# Editing a minibinder against a DUF397 domain-containing protein

The target is a DUF397 domain-containing protein from Actinomycetes.

Target sequence: MTPDLSRAAWRKSTKSGNNGGCVEVAFLDDGVAVRDTKDRTGPVLVFTNHEWDAFLDGVSKGEFNLP

Starting binder sequence: SEELEEEIAMVAGYLLLLARKPGITASEFAEDARDMLKDEGLFDEELEKIIREMEKEAEKVDNPEEAQKIIIKYALQLAAKVAQKMMSS

In silico complex, binder last:
């Protein structure tokens, strides 16, 4: 099921400069959505809350370190 | 913290979205990733090593689909390392 993004509250990085990367993030009831500000009609990356928590947990345990 | 998670999502999400752009090359990913990491004050030699290794691996394959899989693999490693640094600060 694709979440309804039409009502998402998108927030921009405060550190995006004139030439820096520009992304928007929305924290939804059921997940986290990320999109490129310069390509708002392009792909949107969506994490469920469970997937987001699993990512952060794996990061804190070092499970993604280089071989 | 909620503010930290939002910042992590912005940085990690940028890298993962960038890697998935149709037709992205290793050189394009590397340049854009370096620029963003420098703007965020997160760029260092450890992250540069990851980017350089991605470039070396991607240059060894002629198949664009294989090259993009390499870019995505390293984008995840880069995103995770950045998140780890942000969580440890």
């Amino acid at each position: 099921m694709t979440p309804d993004l039409s009502r998402a509250a998108w927030r921009k990085s405060t550190k995006s400069g004139n030439n820096g990367g520009c992304v928007e993030v929305a924290f939804l009831d059921d997940g986290v959505a990320v999109r490129d500000t310069k390509d708002r009609t392009g792909p949107v990356l969506v994490f469920t809350n469970h997937e987001w928590d699993a990512f952060l947990d794996g990061v804190s345990k070092g499970e993604f370190n280089l071989p | 913290s909620e503010e930290l998670e939002e910042e992590i999502a912005m940085v990690a999400g940028y890298l993962l979205l960038l890697a998935r752009k149709p037709g992205i090359t290793a050189s394009e990913f590397a340049e854009d990733a370096r620029d963003m990491l420098k703007d965020e004050g997160l760029f260092d030699e450890e992250l540069e090593k990851i980017i350089r290794e991605m470039e070396k691996e991607a240059e060894k394959v002629d198949n664009p689909e294989e090259a993009q899989k390499i870019i995505i693999k390293y984008a995840l490693q880069l995103a995770a390392k950045v998140a780890q640094k942000m969580m440890s600060s």

Every structure and every effect on binding described here is a computer prediction, not a measurement.

## Step 1: I8→Y / L17→A / D39→L / Q77→E

With I8→Y / L17→A / D39→L / Q77→E, the binder scores below the starting design, which remains the reference, meaning the best design so far. In the reference, binder I8 rests on target W52 and L56, binder L17 on target V34, R35 and L45, and binder Q77 on target L66. Binder D39 has no lasting partner. The variant cannot be placed reliably on the target. Alanine at 17 probably gives up nonpolar contact, though any of the edits could be responsible.

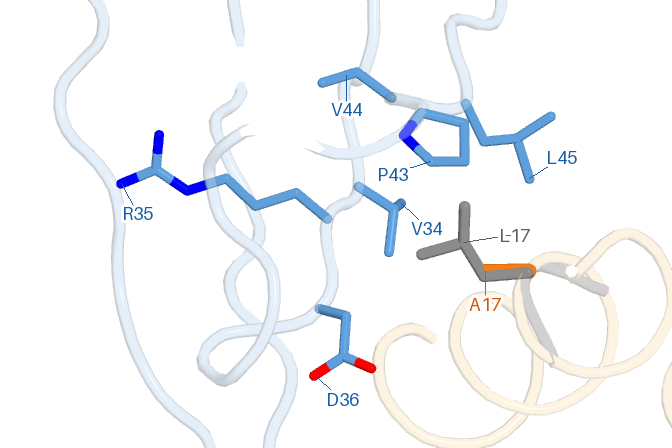
Binder L17→A, overlaid on the earlier pose near target V34, R35 and L45, with the old side chain gray, the new one orange and target residues blue. Only one of the repeated predictions is pictured each time, with dashes for its possible hydrogen bonds; the description keeps to bonds found in a majority of the models.

## Step 2: I8→L / E40→V

The pair I8→L / E40→V scores below the reference. Leucine keeps the size of binder I8 but branches differently beside target W52 and L56. Binder E40 hydrogen-bonds to target S13 and lies against K15, and a valine side chain cannot make that bond. This may be the cost, but the variant's position is too uncertain to tell.

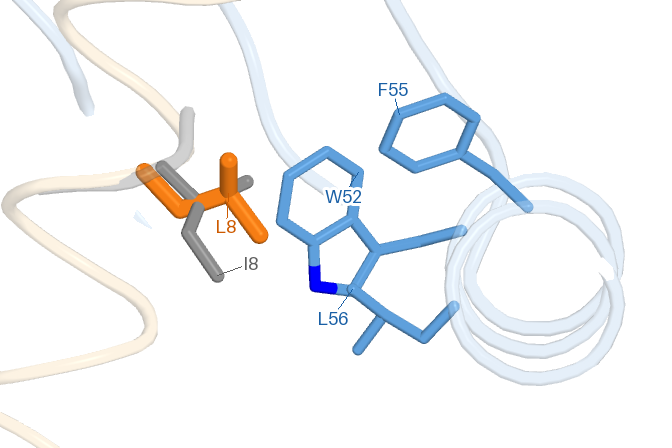
Binder I8→L beside target W52, F55 and L56.

## Step 3: E5→R / E6→P / E40→D / Y74→F

Combining E5→R / E6→P / E40→D / Y74→F gives a design that scores below the reference. Binder E5 and E6 originally touch target L56 and F27 respectively, while binder Y74 grazes target L66. No dependable arrangement emerges after the edits. Proline lacks the backbone hydrogen that holds a helix together and may distort helix 1, and the shorter aspartate at 40 may fall short of target S13.

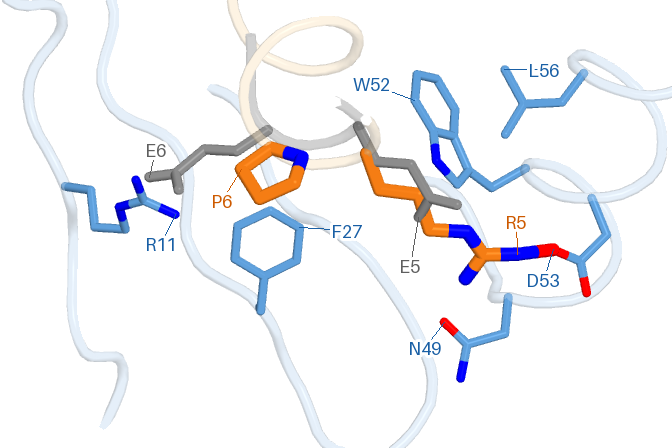
Binder E5→R / E6→P near target R11, F27, W52 and L56.

## Step 4: L76→F / A83→E

L76→F / A83→E, both in helix 4, scores below the reference. Binder L76 sits against target F55 and F64, and binder A83 against target F55 and V59. The new contacts are unresolved. Plausibly the ring crowds this greasy patch, or the glutamate's charge is shut away from water with nothing to balance it.

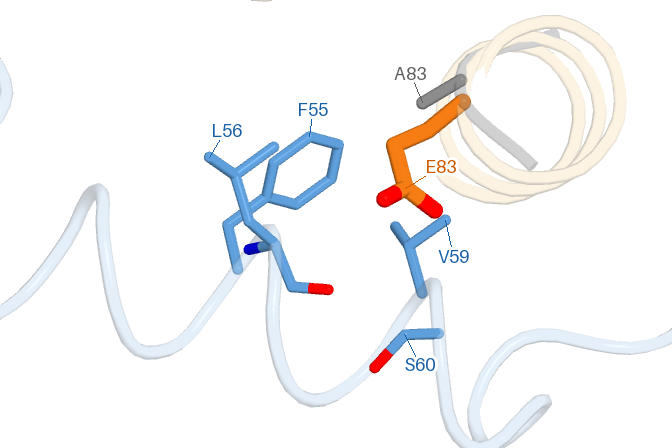
Binder A83→E, overlaid on the earlier pose, with target F55, L56, V59 and S60.

## Step 5: I8→L / M10→I / E40→L / L78→I

The variant carrying I8→L / M10→I / E40→L / L78→I scores below the reference. Flexible binder M10 stretches across target R11, K12, S13, V23 and V25, whereas binder L78 makes no consistent contact. A shorter, stiffer isoleucine may not cover the methionine's ground, and leucine at 40 cannot bond to target S13. Both ideas are tentative, since the variant finds no clear position on the target.

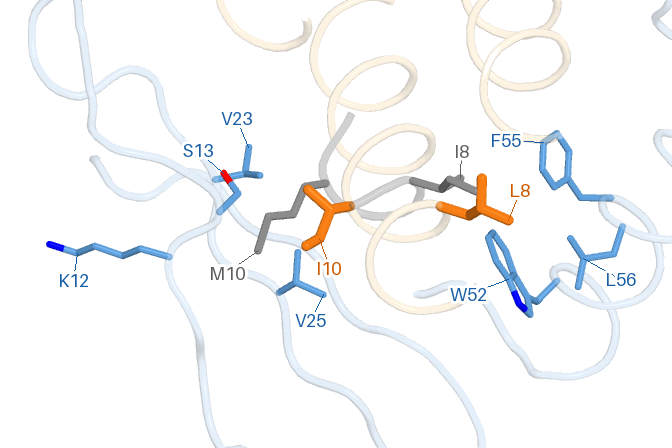
Binder M10→I / I8→L with target S13, V23, V25, W52 and L56.

## Step 6: A79→F / A80→W

After A79→F / A80→W, the binder scores below the reference. Binder A79 just brushes target F55, and binder A80 lies on target F64. Aromatic rings often pair well, but they need room. The edited complex is poorly defined, and a likely reading is that these bulky side chains hold helix 4 away from the surface.

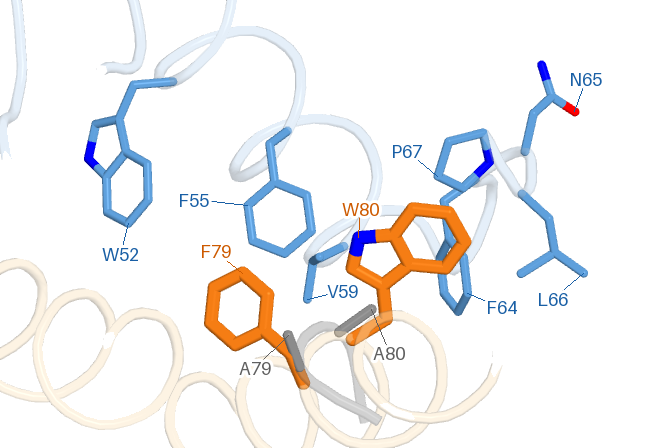
Binder A79→F / A80→W among target F55, V59, F64 and L66.

## Step 7: I8→G / R20→L / Q77→I

The set I8→G / R20→L / Q77→I scores below the reference. Glycine removes the side chain that meets target W52 and L56, and it tends to loosen helices. The other edits put nonpolar groups where binder R20 skims target L45 and binder Q77 meets target L66. Glycine is the natural suspect, but there is no trustworthy structure to confirm it.

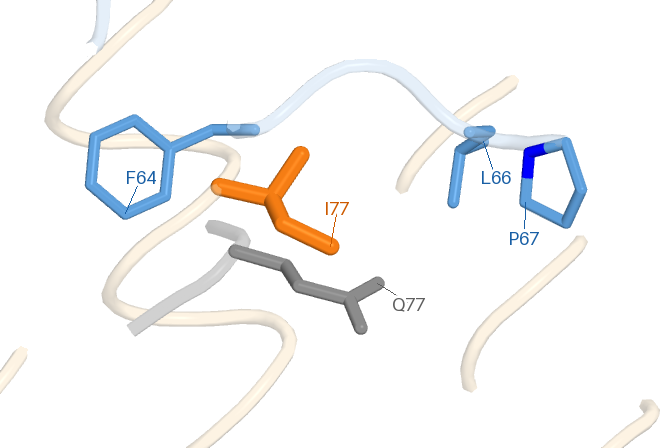
Binder Q77→I next to target F64, L66 and P67.

## Step 8: I8→L / L16→Y

Together, I8→L / L16→Y score below the reference. Binder L16 makes a simple nonpolar contact with target L45, where a larger ring with a polar tip may fit badly. The variant's placement is unclear, however, and I8→L also appears in steps 2 and 5, so the changed shape beside target W52 and L56 could matter as much.

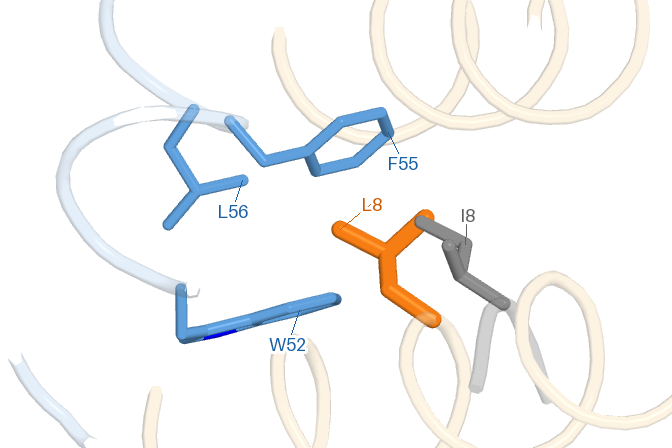
Binder I8→L facing target W52, F55 and L56.

## Step 9: E5→L / A9→I / R20→V / K21→N

With E5→L / A9→I / R20→V / K21→N, the design scores below the reference. Binder A9 nestles against target V25 and W52, possibly with little room for isoleucine. Binder K21 forms a salt bridge with target D36, which neutral asparagine cannot keep. The edits at 5 and 20 change the partners of target L56 and L45, and no reliable model of the complex separates these effects.

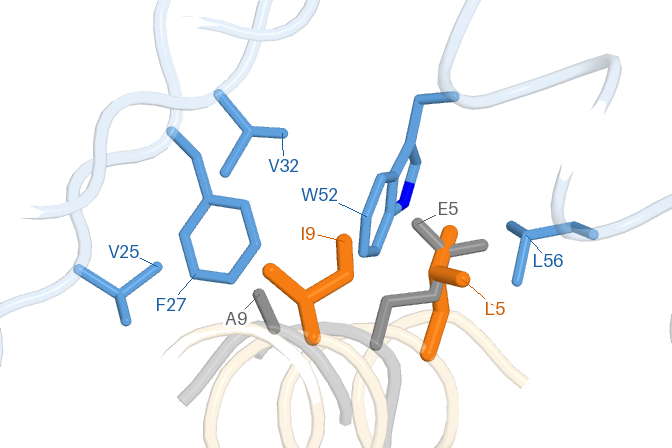
Binder A9→I / E5→L with target V25, F27, W52 and L56.

## Step 10: L17→I / D39→P / I50→L / K81→R

L17→I / D39→P / I50→L / K81→R scores about level with the reference and is not kept. Binder I17 holds on to target V34 and R35 but loses L45, and binder L50 drops the contact with target L66. In return, binder R81 hydrogen-bonds to target N65, which the lysine only grazes, and binder E6 reaches target R11. Position 39 still has no partner. The gains and losses seem to cancel.

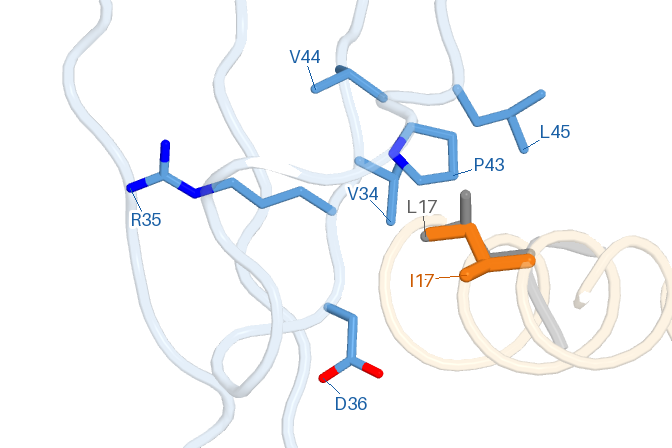
Binder L17→I alongside target V34, R35 and L45.

## Step 11: E5→Q / M10→E / R20→N

The edits E5→Q / M10→E / R20→N roughly tie with the reference, which stays in place. Binder Q5 keeps target L56 and adds a hydrogen bond to W52. Binder E10 gives up target R11, K12 and V23, but bonds to S13 and touches K15. Binder E7 also gains a salt bridge with target K15, while binder N20 loses a faint contact with target L45. New polar bonds appear to offset lost packing.

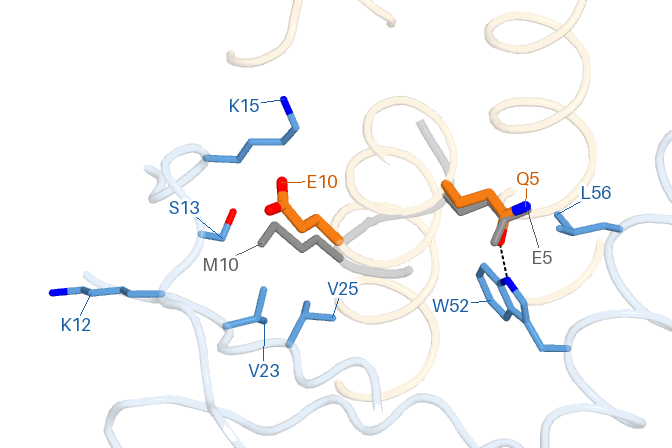
Binder M10→E / E5→Q with target S13, K15, V25, W52 and L56.

## Step 12: E6→L / M10→E / Y14→E

The combination E6→L / M10→E / Y14→E scores above the reference and replaces it. Where binder E6 meets only target F27, the leucine spreads over R11, K12, S13, V25 and F27. Binder E10 hydrogen-bonds to the backbone and side chain of target S13 and to S16, all good donors for a carboxylate. Binder E14 keeps target V23 but loses G21.

Elsewhere, binder E3 gains a bond to the backbone of target T14, and binder A83 slips off target F55. Since the variant with M10→E only ties in step 11, its companions probably matter, with the leucine's broad packing a good candidate.

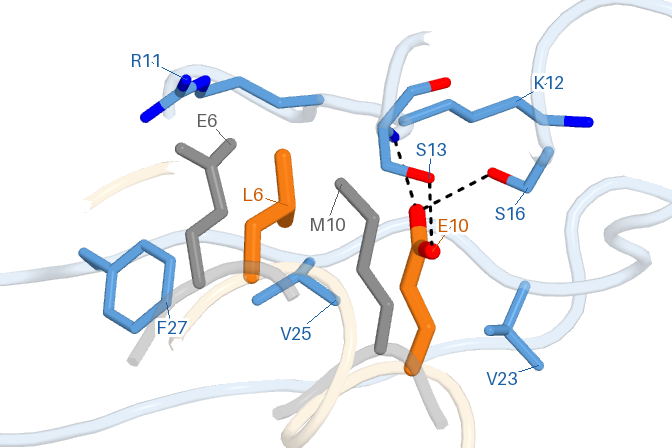
Binder M10→E / E6→L against target R11, S13, S16, V25 and F27.

## Step 13: I8→W / E14→Y / I50→L

Applied to the new reference, I8→W / E14→Y / I50→L scores far below it. Beforehand, binder I8 only lightly touches target W52, F55 and L56, binder E14 lies on target V23, and binder I50 has no stable contact. Afterwards, the complex has no convincing arrangement. Tyrosine at 14 restores the starting residue and I50→L is part of the tie in step 10, so suspicion falls mainly on the bulk of tryptophan. A light contact need not mean spare room.

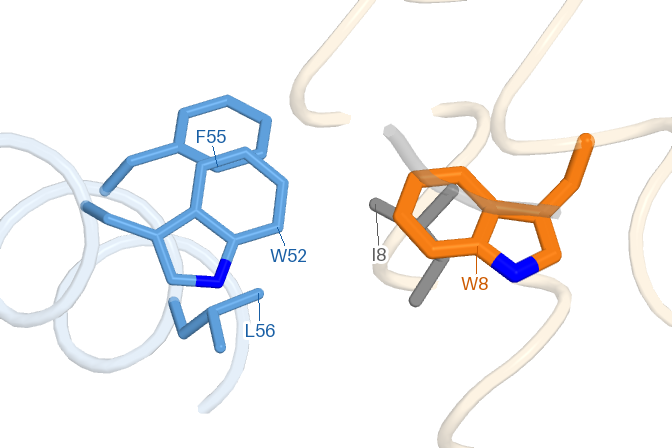
Binder I8→W, overlaid on the earlier pose, beside target W52, F55 and L56.

## Step 14: A12→L / Q77→Y

With A12→L / Q77→Y, the binder scores above the reference, and both edits carry forward. Binder A12 hardly reaches target F55, but leucine extends into the aromatic cluster of F47, W52 and F55. Likewise, binder Y77 turns a glancing contact with target F64 into packing against F64 and L66.

Other contacts shift: binder M87 gains target L56, for example, while binder L17 loses target V34. Better coverage of the nonpolar surface probably explains the gain, though neither edit is tested alone.

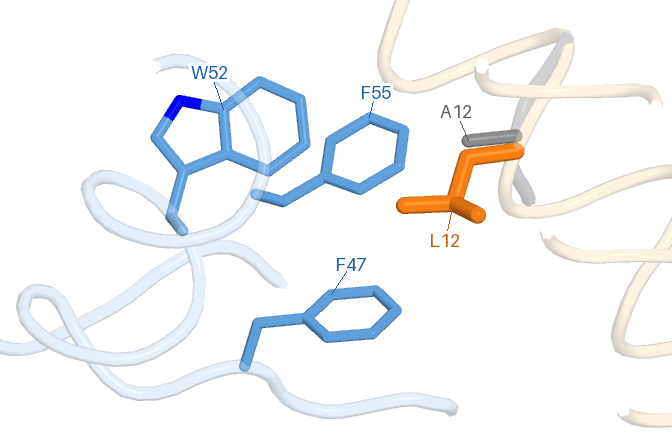
Binder A12→L with target F47, W52 and F55.

## Step 15: E2→Q / R20→H

E2→Q / R20→H scores on a par with the reference and is left behind. Position 2 stays on the fringe, brushing target R11 and now F27 as well. Histidine loses the contact that binder R20 makes with target L45. The tie suggests that neither side chain is crucial here.

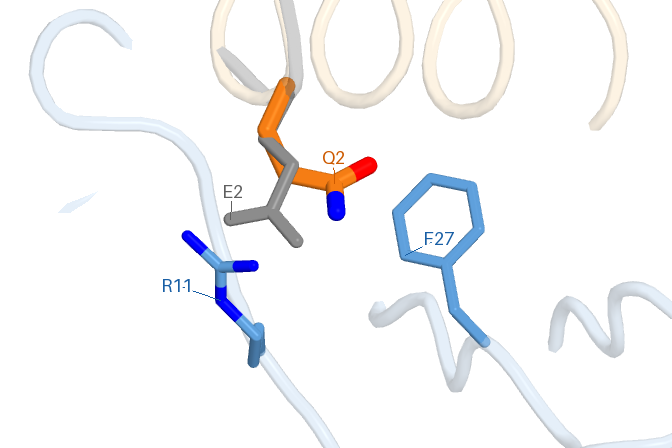
Binder E2→Q near target R11 and F27.

## Step 16: L16→Y / E53→D / A79→M / A83→Q

The design with L16→Y / E53→D / A79→M / A83→Q scores far below the reference. In the reference, binder L16 fits against target L45 and F47, binder E53 against target L66 and binder A83 against target V59, while binder A79 skims target F55. The variant cannot be positioned with any certainty. Enlarging 16, 79 and 83 echoes steps 8, 6 and 4, which points to crowding without singling out a site.

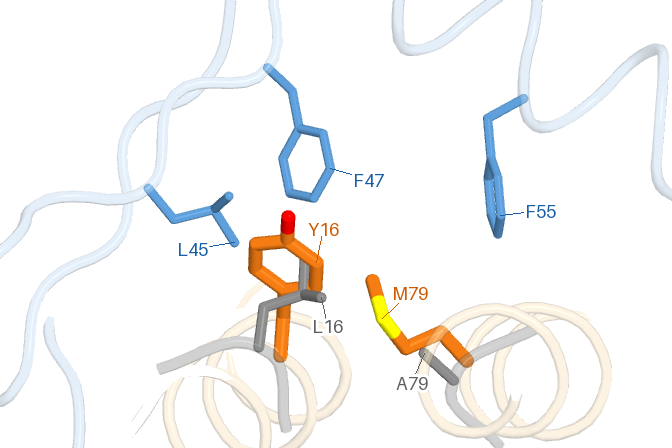
Binder L16→Y / A79→M near target L45, F47 and F55.

## Step 17: K49→R / L76→T / K81→Q / S88→N

K49→R / L76→T / K81→Q / S88→N scores above the reference and is adopted. Binder K49 has no regular partner, but arginine, with its broad donor group, hydrogen-bonds to the backbone of target L66 and P67. Binder T76 keeps the leucine's contacts with target F55 and F64, binder Q81 loses the lysine's bond to target N65, and position 88 stays uninvolved.

Meanwhile, binder Q84 gains a bond to the backbone of target V59, and binder Y74 leaves target L66. The new backbone bonds may outweigh the losses.

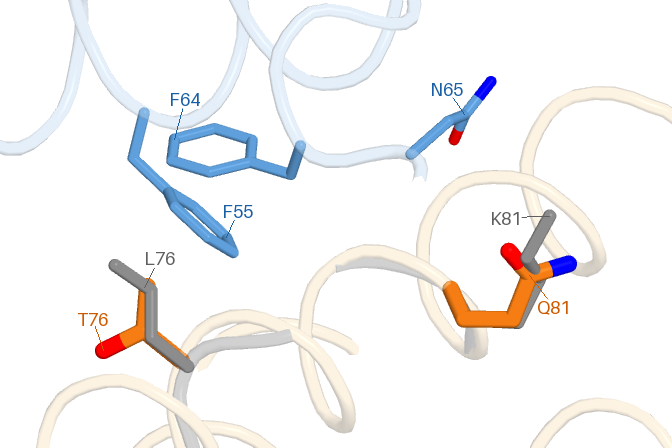
Binder L76→T / K81→Q with target F55, F64 and N65.

## What this target wants from a binder

The design from step 17 is the best overall. It scores far above the start and has a confidently predicted interface, carrying E6→L / M10→E / A12→L / Y14→E / K49→R / L76→T / Q77→Y / K81→Q / S88→N.

Final binder sequence: SEELELEIAEVLGELLLLARKPGITASEFAEDARDMLKDEGLFDEELERIIREMEKEAEKVDNPEEAQKIIIKYATYLAAQVAQKMMNS

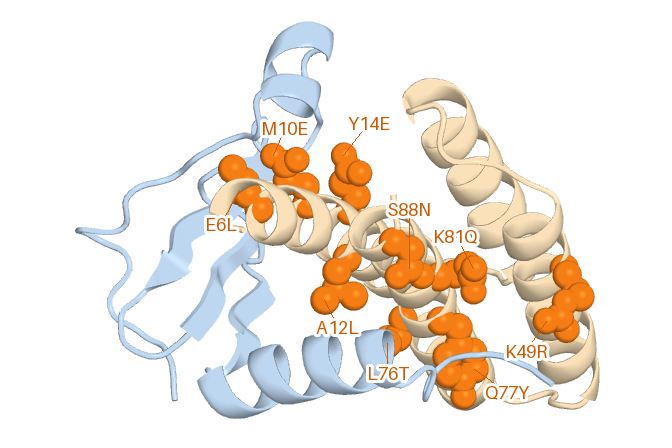
The whole final complex, with the target pale blue, the binder pale orange and side chains that differ from the start as orange spheres.

The predictions favor a nonpolar stripe along binder helix 1. That means leucine at 6 for target V25 and F27, isoleucine at 8 and alanine at 9 around target W52, leucine at 12 in the aromatic cluster, and leucines at 16 and 17 over target L45. Helix 4 completes the surface with tyrosine at 77 on target F64 and L66, compact residues at 76, 80 and 83, and methionine at 87 on target L56 and V59.

Around that core, they favor polar side chains that reach the target's backbone: glutamates at 3 and 10 for T14 and S13, arginine at 49 for L66 and P67, and glutamine at 84 for V59.

They disfavor variants that replace binder I8 or E40, put proline or glycine into helix 1, place tyrosine at 16, or enlarge the alanines at 9, 79, 80 and 83. Because the edits always come in groups, each of these preferences is an inference. Overall, the predictions favor added size where it reaches more nonpolar surface, as at 12 and 77, and small residues where the helices already lie close to the target.